# Reshaping a minibinder's interface with a DUF4286 protein

The starting design was a 73-residue minibinder that laid its first helix and third strand against its target, a DUF4286 domain-containing protein from Bacteroidota. All structures and outcomes here were computed rather than measured, and real binding may differ.

Target: MDMIQYNVTINIENDVLEEWMQWMRTEHIPSVMKTGIFLSYRIAELLAPIDPEQEGSTFSFQYFCHSIEDYNRYENEFAPALRAETTAKYGNKIVAFRSIMQIWEEGSAQ

Starting binder: MEELVAEIDAIILRVLSRNPPEEMEPVLREKLEEVERRYGVTIRVEKEGDVVYVHVETKDGERVVYIVEKESQ

Folding the sequences together gives this model.
Amino acid sequence: MDMIQYNVTINIENDVLEEWMQWMRTEHIPSVMKTGIFLSYRIAELLAPIDPEQEGSTFSFQYFCHSIEDYNRYENEFAPALRAETTAKYGNKIVAFRSIMQIWEEGSAQ
Amino acid sequence: MEELVAEIDAIILRVLSRNPPEEMEPVLREKLEEVERRYGVTIRVEKEGDVVYVHVETKDGERVVYIVEKESQ
């Protein structure tokens, strides 16, 4: 199975973190998932390595889809509007970048 | 791969936070050369317009593509 991980890394200013995370969980992520492109998501906070000169808190928003073709459809059809939504509300409070990777293997302990 | 990705993430965030758009590519190239040596991976940085792409490939052939732009939200 050719699973693709689409990751958005976001550094958010601490004074709006609680409000922003509430908005992410209740509004933005549901909108991303409503596109029908992604099967699931994961939110993680980056704990290390910590750059003492970097302010704010850093989170990884991981979305998983079936193929690079599905990701390309997301990027072409939905992503601009969804990113504009974030920019309008929190644009001067975040620094963000994206990454895309092919998942080679998943395992679990039984 | 997780340690490699975490280090690259930290570098990209610092570069985005501290550099104007026109300086991102050369600064990323400079900082990622040490990562390339430390982890034994291949890193290629390329610029297309205002977007900087960072292609990372491990010895085993695992790949990550980073998409970095100053206006990324």

Binder Val65 and Ile67 paired through backbone hydrogen bonds with target Ile100 and Arg98, and binder Glu69 formed a salt bridge to that arginine. The binder's Asp9, Ile12, Leu13, Leu16 and Tyr66 gathered around target Phe97, while its Arg14 and Arg18 reached an acidic target loop. Every substitution below was made in the binder, on the working design, meaning the best so far.

## 1. Asp9Ala and Arg63Lys

Asp9 rested against target Phe97, and Arg63 grazed target Ile100, Met101 and Gln102. The pair was predicted to be neutral and was not kept. Ala9 still met Phe97, suggesting that this contact did not require a carboxylate.

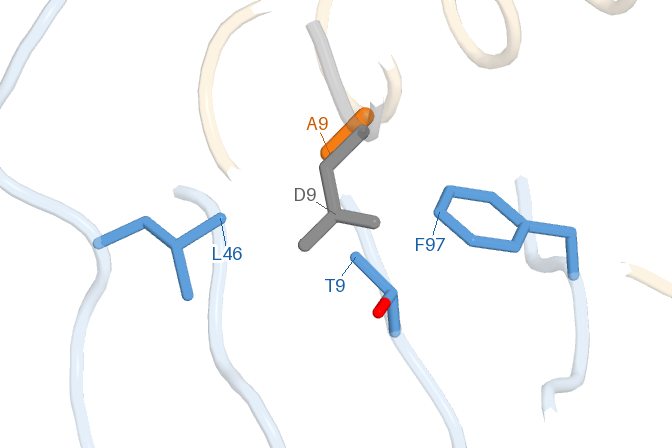
Asp9Ala near target Thr9, Leu46 and Phe97, with the old side chain gray, the new one orange and target residues blue. In every panel, a dashed line is a polar contact in that particular model; the text goes by what most predictions agree on, which may be fewer bonds.

## 2. Leu13Lys and Arg18Met

Leu13 lay against target Thr58 and Phe97, while Arg18 formed a salt bridge with target Glu53. The mutant ranked far lower, and the model could not place it reliably. Burying a lysine or losing the salt bridge could each have been responsible.

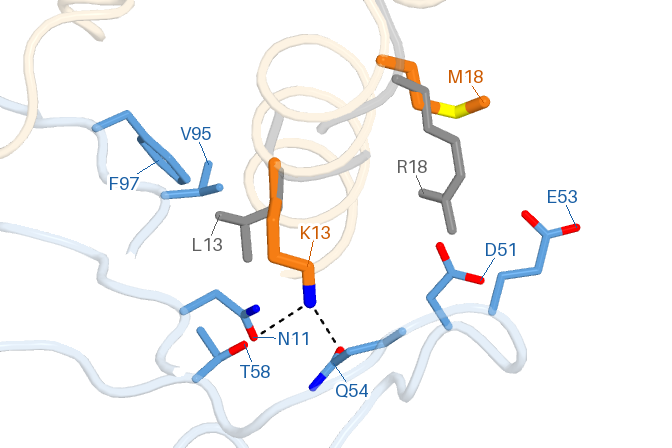
Leu13Lys and Arg18Met, with target residues including Glu53, Thr58 and Phe97.

## 3. Asp9Leu and Val65Tyr

Asp9 touched target Phe97, and Val65 paired with the backbone of target Ile100. These substitutions were predicted to be severely damaging. No dependable arrangement emerged, so contacts could not show whether either larger side chain crowded the interface.

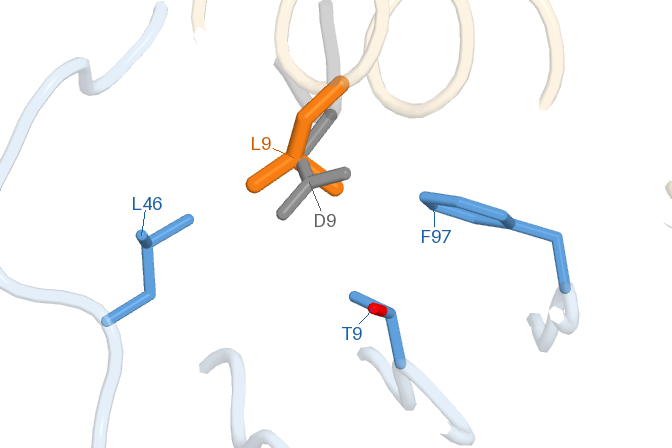
Asp9Leu beside target Thr9, Leu46 and Phe97.

## 4. Arg14Ala and Asp60Arg

Arg14 made a salt bridge with target Asp51, while Asp60, in a loop, only brushed target Trp104. Superior by the score, this mutant became the working design.

Ala14 had no stable partner, but Arg60 lay against Trp104. Binder Leu13 shifted from target Phe97 toward Asn11, Gln54 and Val95. Arginine's flat, positive group suits an aromatic ring and may have helped, although neither substitution was tested alone.

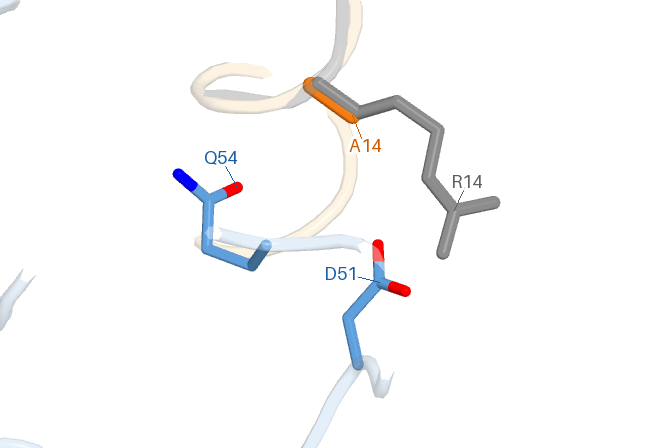
Arg14Ala beside target Asp51 and Gln54.

## 5. Ile12Leu and Ser72Gly

Ile12 pressed on target Phe97, and Ser72 by now only skimmed the target around Thr87 and Ala96. The mutant ranked lower than the working design. Leu12 still met Phe97, Gly72 made no lasting contact, and binder Leu13 reversed its recent shift. Altered helix packing or a looser tail might explain the decline.

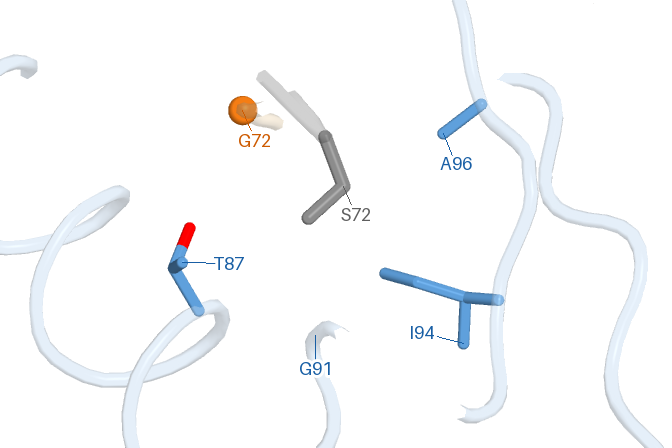
Ser72Gly near target Thr87, Gly91, Ile94 and Ala96.

## 6. Glu7His and Ser17Lys

Glu7 lightly touched target Pro49, as Ser17 did target Gln54 and Val95. The ranking hardly moved, and the working design stayed. Lys17 lay against target Asn11 and Val95 and hydrogen-bonded to Asn11 and the Glu55 backbone. The cost of ordering a flexible lysine may have offset these gains.

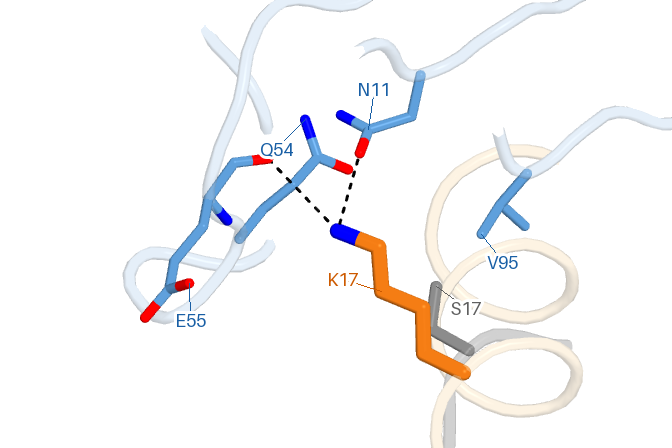
Ser17Lys among target Asn11, Gln54, Glu55 and Val95.

## 7. Glu62Gln and Arg63Tyr

On the binder's third strand, Glu62 leaned on target Trp104 and Arg63 skirted the target strand. By the model, this mutant was less likely to bind. Both replacements kept similar contacts, and hydrogen bonds appeared elsewhere, so the contacts did not explain the loss.

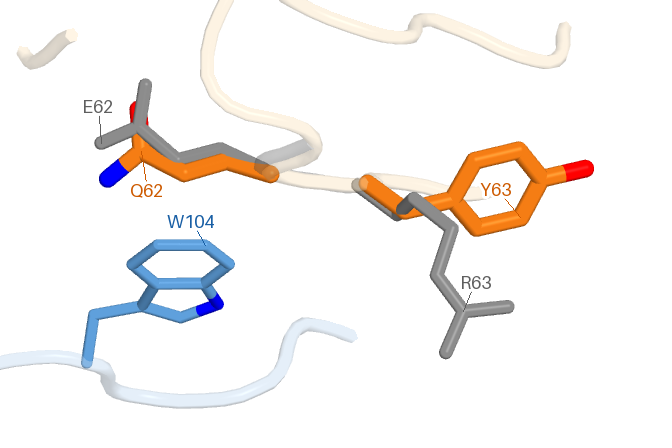
Arg63Tyr and Glu62Gln with target Trp104.

## 8. Glu7Ser and Val68Asn

Glu7 and Val68 made only glancing contact with target Pro49 and Phe97, respectively. The result was inferior by the score, though the contacts were unchanged. The cause may lie within the binder, since serine favors helices less than glutamate does, and asparagine favors strands less than valine.

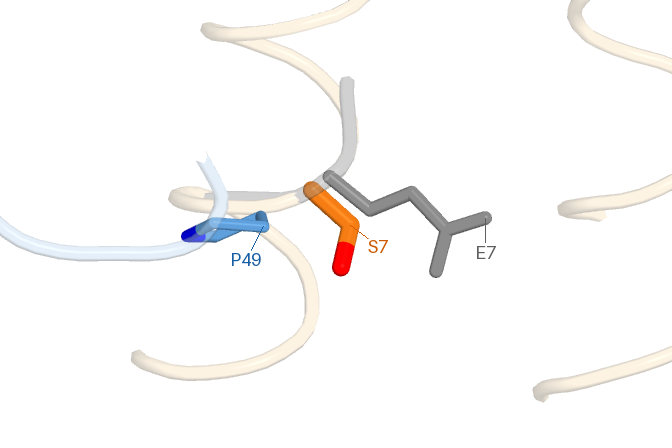
Glu7Ser beside target Pro49.

## 9. Arg63Gly and Val65Leu

Arg63 sat at the interface margin, and Val65 paired with target Ile100. The combination was predicted to be deleterious. Leu65 preserved the backbone bond and added packing against Ile100, but a flexible glycine may have destabilized the binder strand.

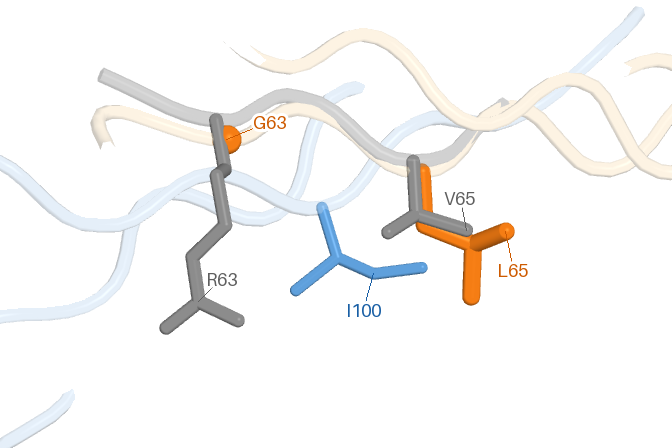
Val65Leu and Arg63Gly with target Ile100.

## 10. Val65Phe and Ser72Val

Val65 hydrogen-bonded to target Ile100, while Ser72 lay loosely near target Ala96. This mutant ranked about level and was not adopted. Phe65 retained the bond, and Val72 found no steady partner. A backbone interaction can plausibly survive quite different side chains.

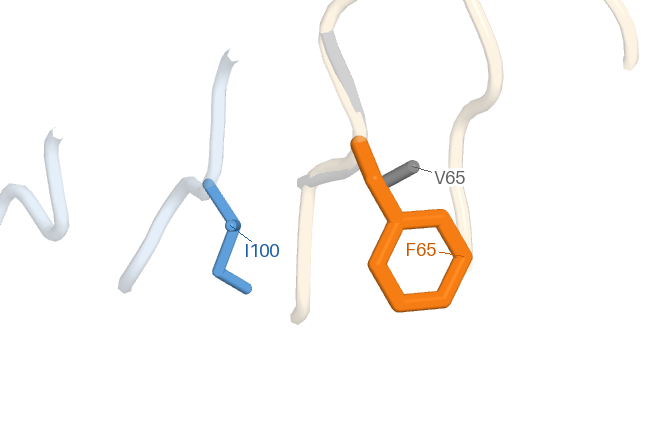
Val65Phe beside target Ile100.

## 11. Asp9Leu and Tyr66Leu

Both original residues contacted target Phe97, and Tyr66 also met target Ser99. The model judged the mutant far less likely to bind and gave it no reliable placement. Lost aromatic packing is a plausible cause, but Asp9Leu was also present in mutant 3 and remained a suspect.

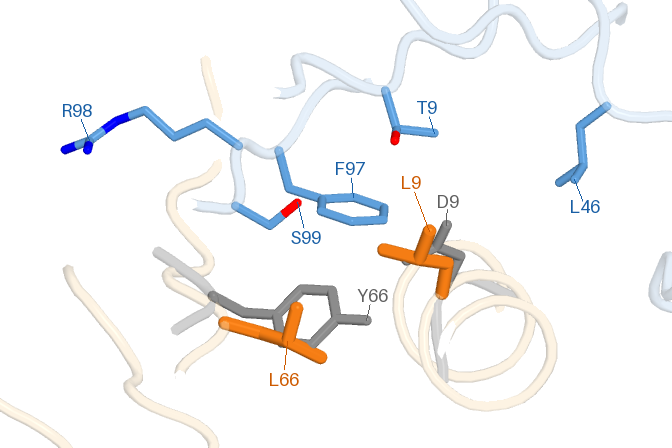
Tyr66Leu and Asp9Leu with target Thr9, Leu46, Phe97, Arg98 and Ser99.

## 12. Ile67Val and Glu69Tyr

Ile67 nestled against target Arg98 and Ile100, and Glu69 paired with the arginine's charge. The mutant was greatly inferior by the score. Val67 kept its backbone bond but lost the side-chain packing, while Tyr69 touched Arg98 without a salt bridge. Strand pairing alone was apparently insufficient here.

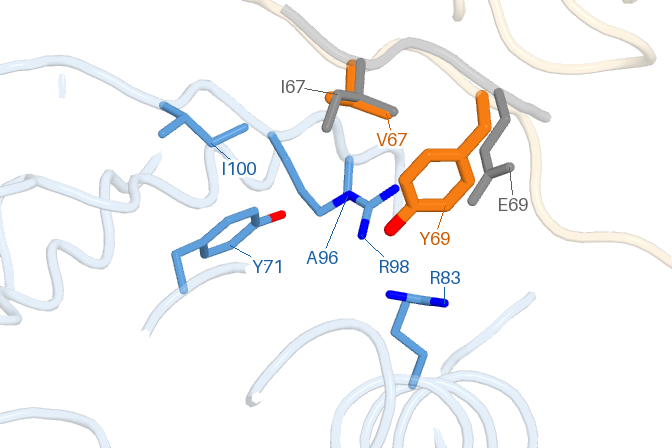
Ile67Val and Glu69Tyr with target Tyr71, Arg83, Ala96, Arg98 and Ile100.

## 13. Glu7Trp and Ile12Phe

Glu7 scarcely reached target Pro49, whereas Ile12 sat against target Phe97. Introducing the aromatic pair was predicted to be strongly deleterious. Trp7 settled on Pro49 and Phe12 on Phe97, so the contacts offered no clear explanation. The bulky rings may have strained the helix's fit.

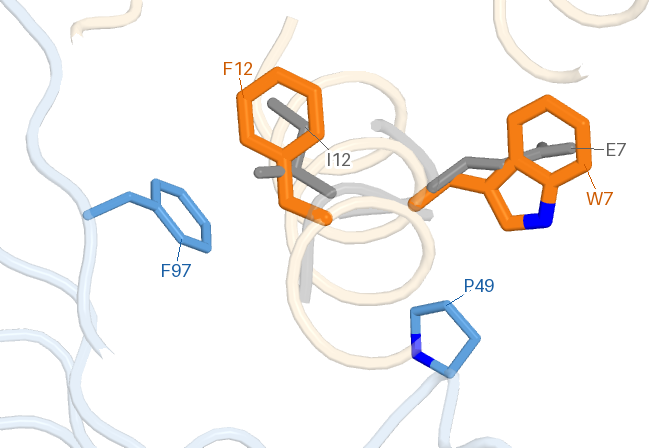
Ile12Phe and Glu7Trp with target Pro49 and Phe97.

## 14. Ser17His and Arg18Gly

Ser17 brushed target Gln54 and Val95, and Arg18 by now formed its salt bridge with target Asp51. This mutant ranked lower. His17 hydrogen-bonded to target Asn11, but Gly18 lost hold of the acidic loop. Removing the charge, or placing glycine in a helix, probably outweighed any gain.

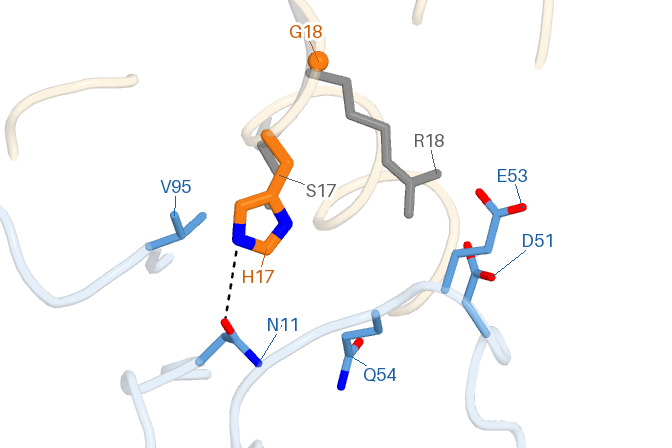
Ser17His and Arg18Gly with target Asn11, Asp51, Glu53, Gln54 and Val95.

## 15. Leu16Ile and Glu62Asp

Leu16 covered target Val95 and Phe97, and Glu62 rested on target Trp104. Together the substitutions were predicted to be highly damaging. Ile16 kept the same partners, but the shorter Asp62 hardly reached Trp104. Either lost reach or isoleucine's branching near the helix backbone could have mattered.

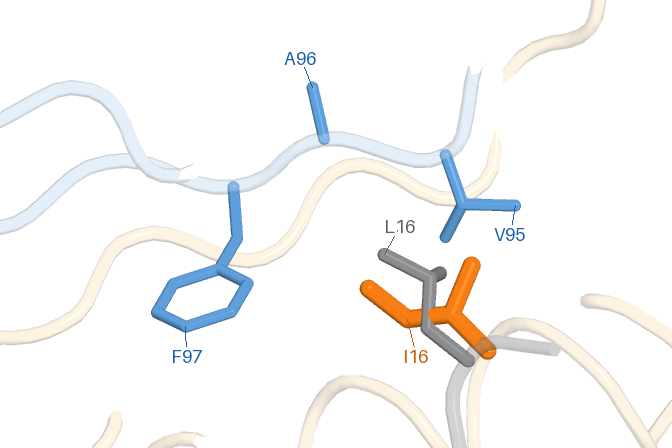
Leu16Ile beside target Val95, Ala96 and Phe97.

## 16. Ala10Val and Val65Ile

Ala10 contacted target Pro49, and Val65 paired with target Ile100. The substitutions were predicted to be advantageous, and both were kept.

Val10 spanned target Pro49 and Asp51, while Ile65 preserved the backbone bond. Binder Arg18 gained packing against target Glu53 and a hydrogen bond to its backbone. Valine may have filled space beside the loop while isoleucine suited the strand, but their contributions were not separated.

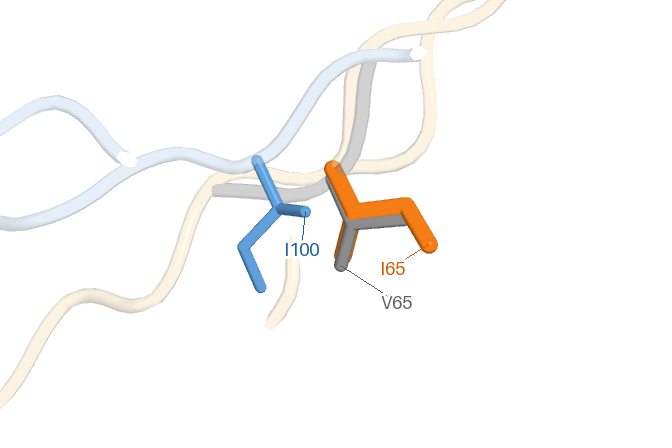
Val65Ile beside target Ile100.

## What the predictions favor

The best design was mutant 16, carrying Ala10Val, Arg14Ala, Asp60Arg and Val65Ile. It ranked far above the start and had a confidently predicted interface.

Final binder: MEELVAEIDVIILAVLSRNPPEEMEPVLREKLEEVERRYGVTIRVEKEGDVVYVHVETKRGERVIYIVEKESQ

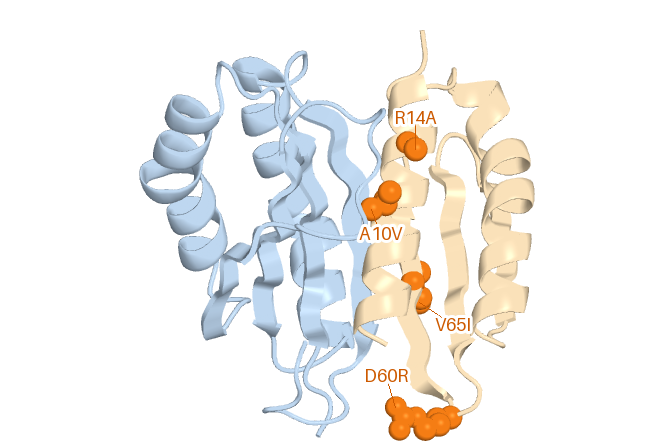
The final complex, with the target pale blue, the binder pale orange and side chains that differ from the start as orange spheres.

The predictions favor a close hydrophobic fit around target Phe97 and Val95, supplied by aliphatic Ile12, Leu13 and Leu16 and aromatic Tyr66. Alongside it, they favor a binder strand paired with target Arg98 and Ile100, with Ile67 providing packing and Glu69 a complementary charge. Binder position 65 accommodated valine, isoleucine or phenylalanine.

At the edges, the preferred binder presents compact Val10 and positive Arg18 to the target loop from Pro49 to Glu53, and long Arg60 and Glu62 side chains to target Trp104.

Because substitutions came in pairs, individual warnings are tentative. The predictions argue against a charge at binder position 13, leucine at 9, an aromatic ring at 12, shorter side chains at 62, 66 or 67, and glycine within the contacting helix or strand. Additional contacts alone did not reliably improve predicted binding.